# Tuning a nanobody against a Spirochaetota plasmid stabilization protein

The starting design is a nanobody that sits against a plasmid stabilization protein from Spirochaetota using all three CDR loops and a little framework.

Target sequence: MNLKYDKTFYNDLKKIKDKSLKNQIISMIEGIKNSSHFGEIKNIKKMTGYSVYYRIKLGDYRIGIKLENPTTVVLVRFNHRKDIYRNFP

Starting nanobody: QVKLEESGGGLVQAGRSLRLSCAASEHISSFLEMGWFRQAPGKERESVAVILISSNQTSYADSVKGRFTISRDNAKKTLYLQMNSLKPEDTAVYYCAAIDPEYPSKTSWGQGTQVTVSS

Backbone model:
Amino acid sequence: MNLKYDKTFYNDLKKIKDKSLKNQIISMIEGIKNSSHFGEIKNIKKMTGYSVYYRIKLGDYRIGIKLENPTTVVLVRFNHRKDIYRNFP
Amino acid sequence: QVKLEESGGGLVQAGRSLRLSCAASEHISSFLEMGWFRQAPGKERESVAVILISSNQTSYADSVKGRFTISRDNAKKTLYLQMNSLKPEDTAVYYCAAIDPEYPSKTSWGQGTQVTVSS
């Protein structure tokens, strides 16, 4: 899968100080990149009320994504599970 | 459970064409994506062509671009793969897939149809 990164995702990542969490995010990103199609992405659920917006679970955090076309995923937000539904999409 | 049934495979000479069909048990509009995948002996299954249902956007493997075309007929609940200028390296079992909109990991697969391209 091809990845694109919104400015909001980049800005969310700037707030992270935890080296272990950063490594987990990198591993998750590589997992999406190595997926051959959208159905291989693990720990993913639809954002209720939105047709191509999804969230990926990473512990207590959520990655907000958009399926832009069959081979391209846009990383939009990185938030704690308590915040993602308020902030994304 | 969504059922998918492929047809149209067979033995064909290189340079000729085949059209694959995939009959779905549900309306195509109920899926996030539909696509064709293939698996050659001793290889992993690979994506061939995928369509995002809401936008009708398509993507193709580089090896088939300009030769293969994915299409659909909503009234017949059928997905197609037009395969032109076939090559021996296109020999594989071809699978139809449908990706669930709520839970994408709930991908439905057909049983596959064999395509054999002889030189």

Numbering runs sequentially along each chain, without an antibody scheme. CDR1 covers a hydrophobic target patch formed by Phe38, Tyr54 and Leu67, while CDR2 rests on the target's Asn69 and Pro70. CDR3 follows the target strand carrying Ile44, Lys45 and Lys46, and framework Phe37 meets target His37.

All structures and binding effects here are computed, and none has been tested experimentally. Each trial mutates the nanobody and is compared with the best design so far.

## CDR3 and the strand around target Lys46

The first trial changes Thr107 to Ala, at a CDR3 position that only grazes target His37 and Gly39. The result is a large predicted loss. Alanine makes no steady contact, and the nanobody's Tyr103 comes off target Lys45, suggesting that threonine helps hold the loop in shape.

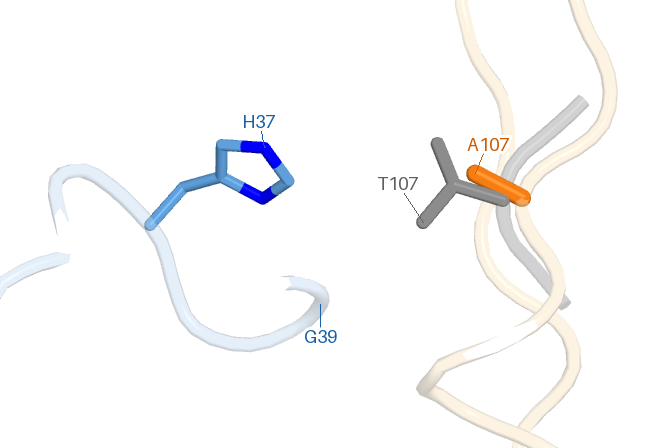
Thr107 to Ala near target His37 and Gly39, with the old side chain gray, the new one orange and target residues blue. Here and below, any dashes link polar atoms that lie close in one sampled model; some don't hold up in repeat predictions, and the text doesn't count them.

Next comes Glu102 to Gln. The glutamate lies against target Lys46, forming a salt bridge and a backbone-to-backbone hydrogen bond. Predicted binding falls sharply, and the complex cannot be modeled with confidence. Glutamine is similar in size but neutral, so the missing charge is the likely cause.

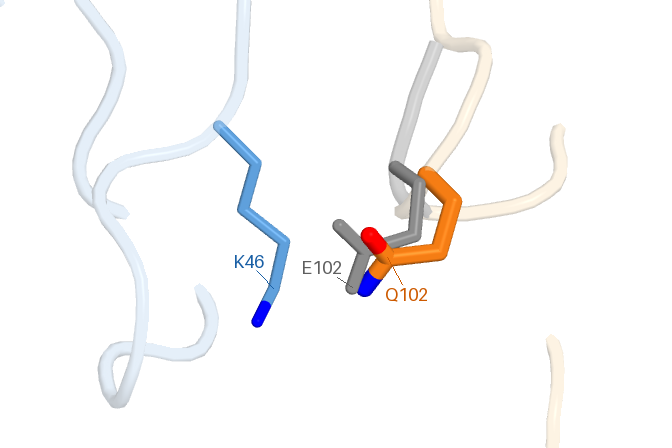
Glu102 to Gln beside target Lys46.

Glu102 to Trp puts a big aromatic ring in place of the same salt bridge. This too is a large predicted loss, with no reliable pose. Whatever surface the ring offers apparently cannot replace the charge pairing.

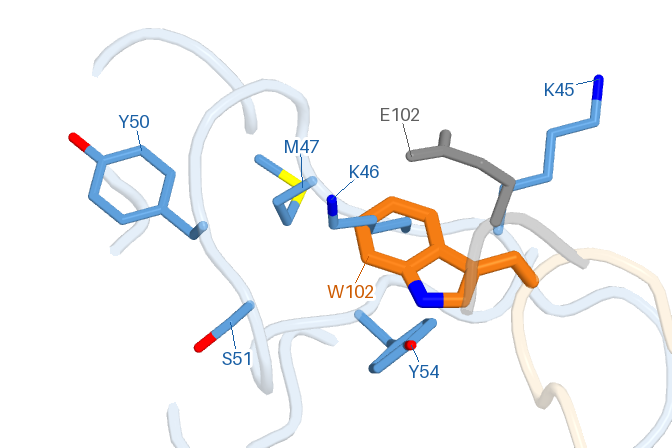
Glu102 to Trp, laid onto the earlier pose near target Lys45, Lys46 and Tyr54.

## CDR2, the CDR3 flank and the hydrophobic patch

In CDR2, Leu52 to Ile reshapes a side chain that rests on target Asn69 and Pro70. The predicted loss is large. Isoleucine keeps those partners and adds target Leu67, and the nanobody's Gln57 bonds to the backbone of target Glu68, but Tyr103 leaves target Lys45. Branching closer to the backbone may shift how the nanobody sits.

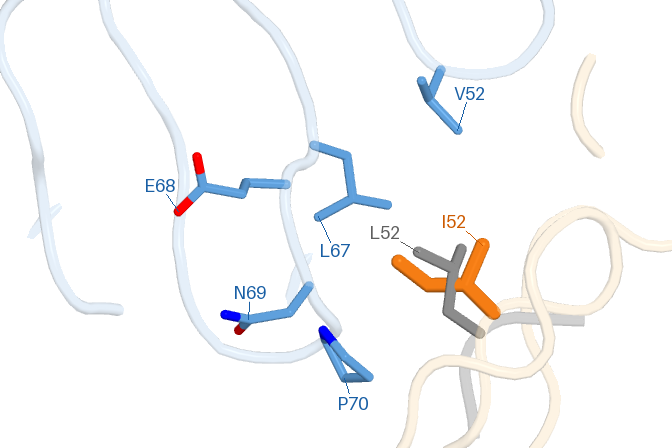
Leu52 to Ile among target Leu67, Asn69 and Pro70.

Ser105 to Gln lengthens a CDR3 residue that just brushes target Gly39. Predicted binding is essentially unchanged. Glutamine reaches target Ile41 and Lys42, but contacts at this edge seem to add little, and serine stays.

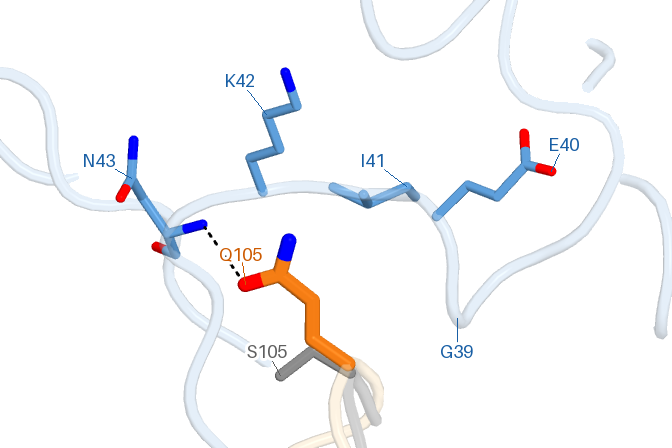
Ser105 to Gln near target Gly39, Ile41 and Lys42.

Glu33 to Tyr replaces a CDR1 acid lying against target Leu67 and Pro70. A large predicted loss follows. Tyrosine trades those partners for target Phe38, packing against it and hydrogen-bonding to its backbone and to target His37. The nanobody's Ile99 and Thr107 gain contacts nearby, while Tyr103 loses target Lys45. The long ring may force a less favorable seating.

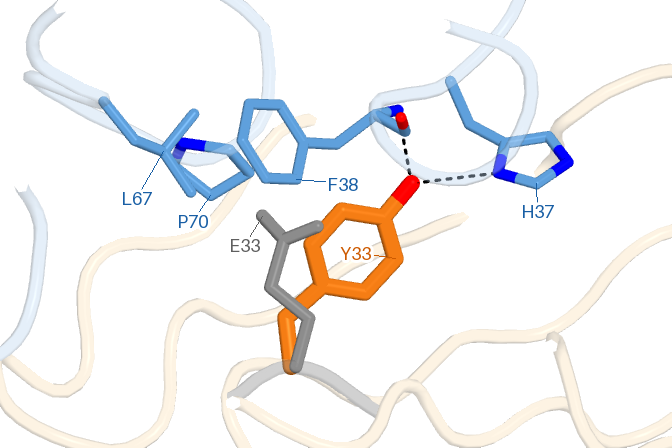
Glu33 to Tyr with target His37, Phe38, Leu67 and Pro70.

Leu52 to Ser shrinks the side chain covering target Asn69 and Pro70. The model predicts a large loss and finds no dependable pose. A small polar group probably leaves the proline ring poorly covered.

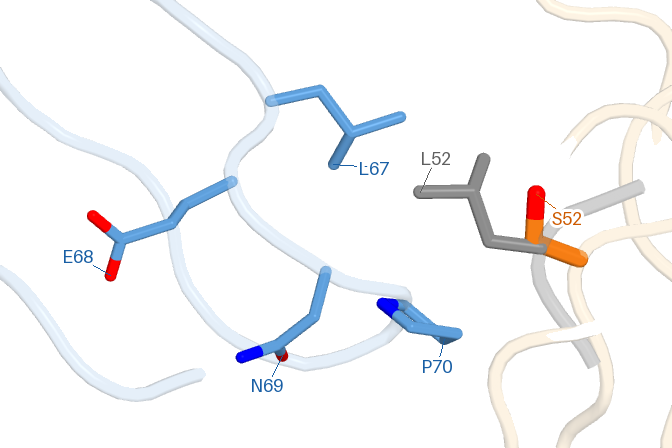
Leu52 to Ser near target Asn69 and Pro70.

Glu102 to Arg reverses the charge paired with target Lys46. Again the predicted loss is large and the placement uncertain. Like charges would repel, and all three replacements at this position remove the acid that the lysine seems to need nearby.

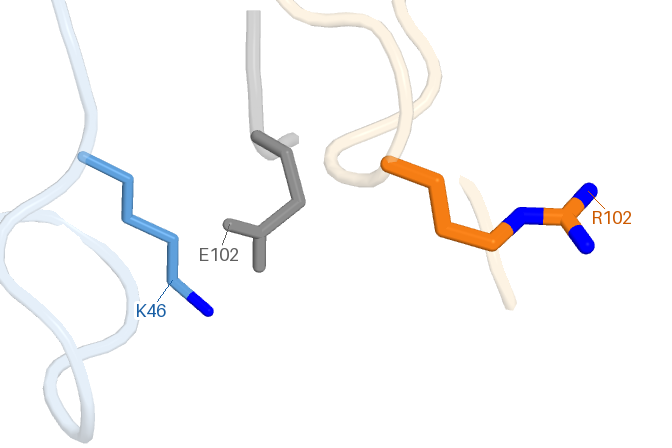
Glu102 to Arg, laid onto the earlier pose beside target Lys46.

Thr107 to Asn keeps a polar group at the light contact with target His37 and Gly39. It brings a large predicted loss and no trustworthy pose. Neither alanine nor asparagine has threonine's branching next to the backbone, so that shape may matter more than polarity.

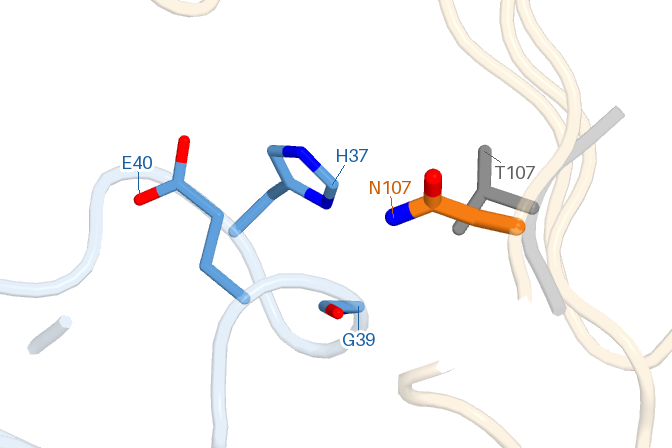
Thr107 to Asn near target His37, Gly39 and Glu40.

Leu32 to Ala trims the CDR1 residue nestled among target Phe38, Tyr54 and Leu67. Predicted binding drops steeply, and the model no longer settles on a pose. A methyl group likely leaves a hole in this hydrophobic cluster.

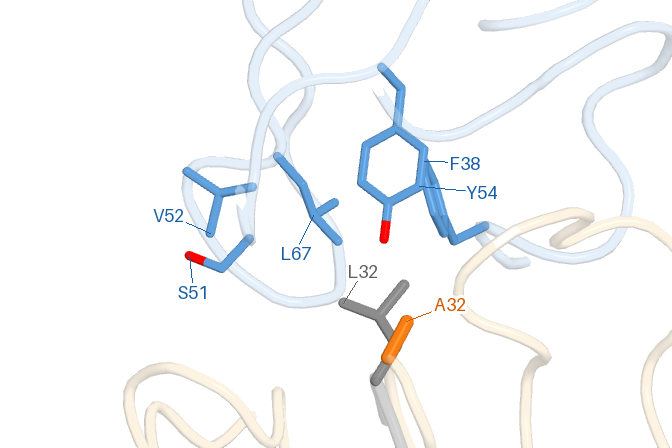
Leu32 to Ala facing target Phe38, Tyr54 and Leu67.

## Target Lys46, Tyr54 and Pro70

Pro101 to Asp changes a CDR3 residue whose backbone hydrogen-bonds to target Tyr54. This gives a predicted gain and becomes the best design so far. Aspartate keeps that bond, adds a side-chain hydrogen bond to the tyrosine, and lies against target Lys46, taking over the salt bridge from Glu102. One carboxylate engaging both target residues plausibly explains the benefit.

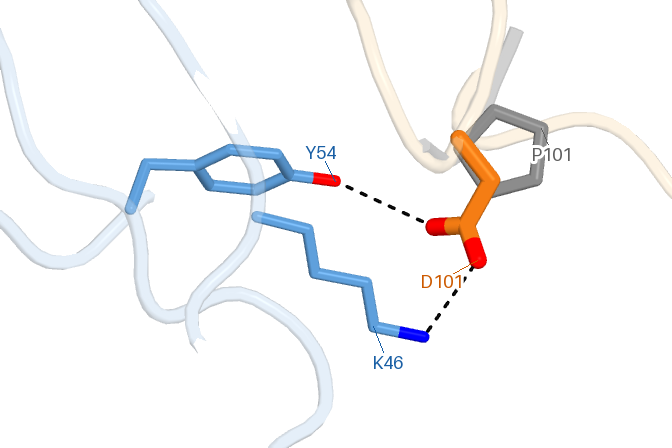
Pro101 to Asp with target Lys46 and Tyr54.

With Asp101 in place, Ser59 to Ala removes a hydroxyl from a CDR2 residue touching target Pro70. The prediction hardly moves. Alanine makes the same contact, so the hydroxyl looks dispensable, but the mutation is not carried forward.

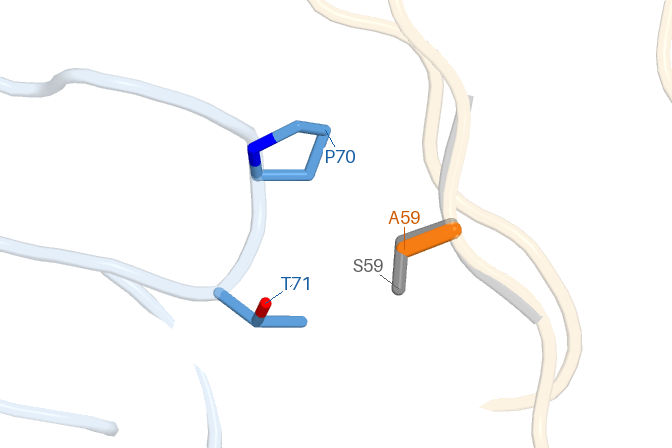
Ser59 to Ala near target Pro70 and Thr71.

Asp101 to Lys flips the charge on the residue linking target Lys46 and Tyr54. The outcome is a large predicted loss. Only the backbone bond to the tyrosine survives, although Glu102 regains some packing on Lys46. Losing the acid and placing lysine near lysine probably both contribute.

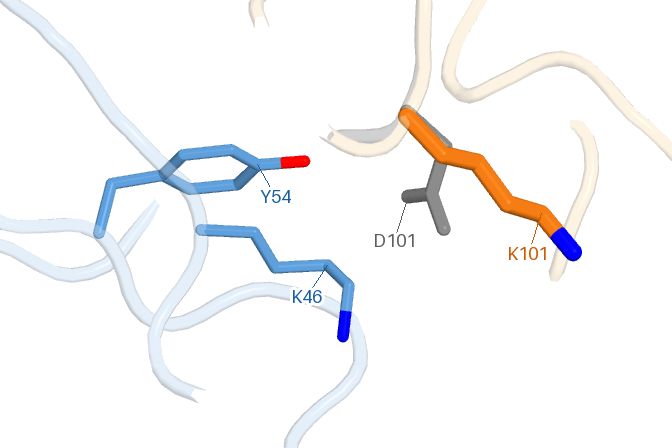
Asp101 to Lys beside target Lys46 and Tyr54.

Thr58 to Leu alters a CDR2 residue in only glancing contact with target Pro70. A predicted gain makes this the best design so far. Leucine is just as peripheral, but neighboring Gln57 now hydrogen-bonds to the backbone of target Glu68. The effect may be indirect, through the loop's conformation.

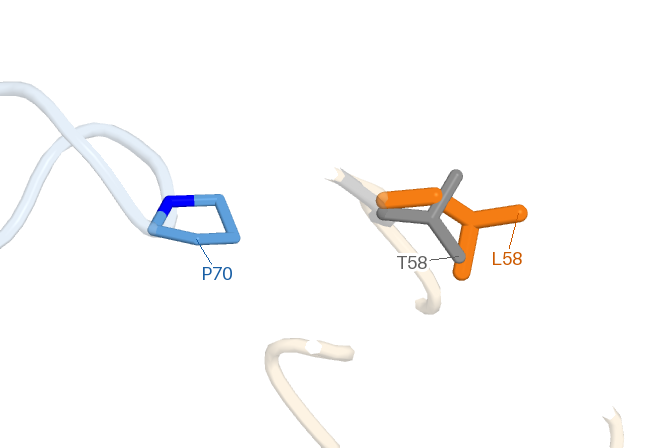
Thr58 to Leu near target Pro70.

## CDR1, CDR2 and the CDR3 contact with Tyr54

On the design carrying Asp101 and Leu58, Leu32 to Tyr enlarges the residue set among target Phe38, Tyr54 and Leu67. It produces a large predicted loss with no convincing pose. Taken with the alanine result, this suggests a site that fits leucine closely and has little room for a polar-tipped ring.

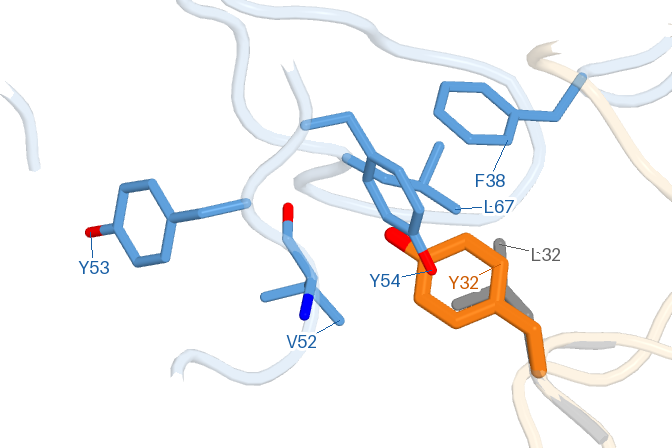
Leu32 to Tyr, laid onto the earlier pose near target Phe38, Tyr54 and Leu67.

Leu52 to Ile is tried on this newer background, where leucine still rests on target Asn69 and Pro70. Once more the predicted loss is large. Isoleucine again adds target Leu67, while this time Gln57 slips off target Asn69. The contacts hardly explain so big a drop, but the repeat points to a preference for leucine's shape.

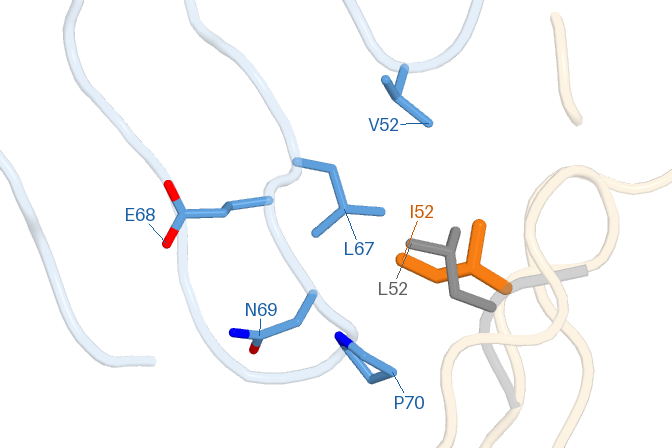
Leu52 to Ile with target Val52, Leu67, Asn69 and Pro70.

Gln57 to His swaps a residue that bonds to the backbone of target Glu68 and lies against target Asn69. That is a predicted loss. Histidine preserves both interactions, and the nanobody's Glu33 regains contact with target Pro70, so the contacts give no clear reason.

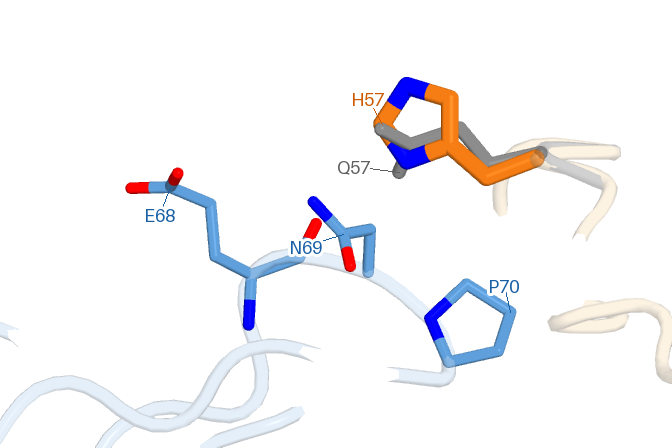
Gln57 to His near target Glu68, Asn69 and Pro70.

Glu33 to Leu replaces the acid that, in the best design so far, touches only target Leu67. The model predicts a gain, and the mutation is kept. Leucine contacts target Phe38, Leu67 and Pro70 together. It likely spares the cost of burying a charge on a greasy surface, while being compact enough to fit where tyrosine shifted away.

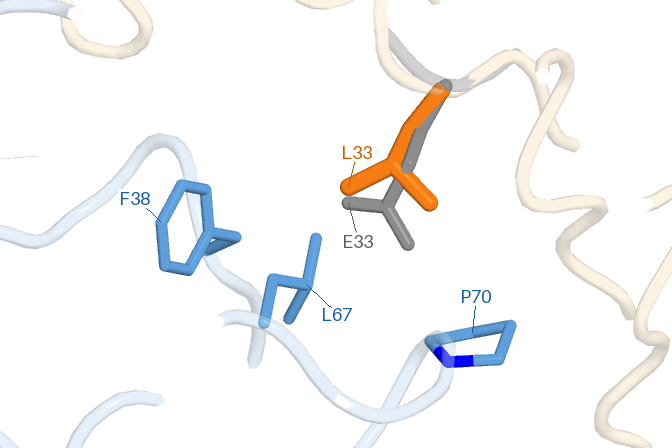
Glu33 to Leu among target Phe38, Leu67 and Pro70.

Asp101 to Ser puts a small neutral group in place of the acid joining target Lys46 and Tyr54. A predicted loss results, so aspartate stays. Serine retains only the backbone bond to the tyrosine, and Glu102 packs on Lys46 without restoring a salt bridge. The penalty is milder than with lysine, as expected if removing a charge costs less than reversing it.

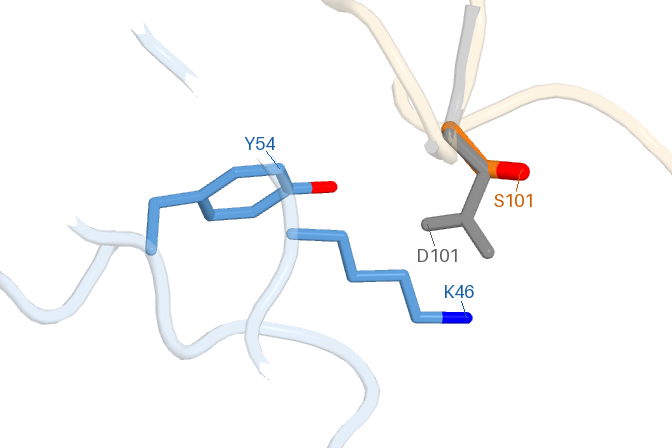
Asp101 to Ser beside target Lys46 and Tyr54.

## What this target wants from a binder

The best design overall combines Pro101 to Asp, Thr58 to Leu and Glu33 to Leu. It shows a large predicted gain over the start, with a confidently modeled interface.

Final nanobody: QVKLEESGGGLVQAGRSLRLSCAASEHISSFLLMGWFRQAPGKERESVAVILISSNQLSYADSVKGRFTISRDNAKKTLYLQMNSLKPEDTAVYYCAAIDDEYPSKTSWGQGTQVTVSS

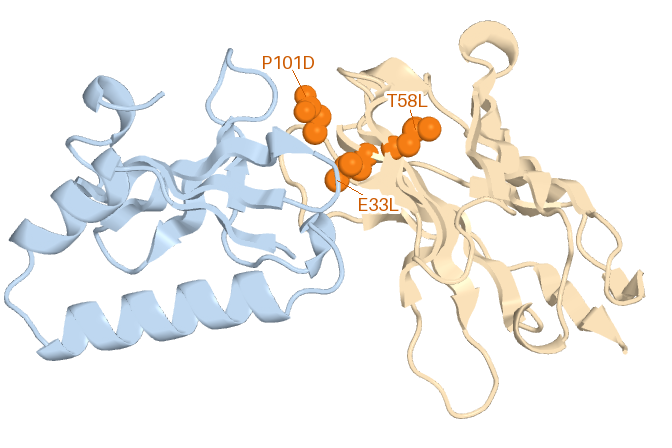
The final complex, with the target pale blue, the nanobody pale orange and the changed side chains as orange spheres.

The predictions favor medium-sized aliphatic side chains over the target's Phe38, Tyr54, Leu67 and Pro70. Leucine suits nanobody positions 32, 33 and 52, with Pro104 and Val50 covering the sides. Avoid tyrosine at 32 or 33, small residues at 32 or 52, and isoleucine at 52.

Near target Lys46, the models favor acids. The nanobody's Asp101 links that lysine to target Tyr54, while Glu102 pairs with the strand's backbone. Neutral replacements bring predicted losses at both positions, as do positive ones, although Glu102 is varied only before Asp101 arrives.

At the nanobody's edges, the predictions favor Gln57, Leu58 and Thr107, the latter two despite little direct contact, while positions 59 and 105 tolerate the changes tried. Extra contacts alone are a poor guide: tyrosine at 33 and isoleucine at 52 both make new ones, yet predicted binding falls sharply.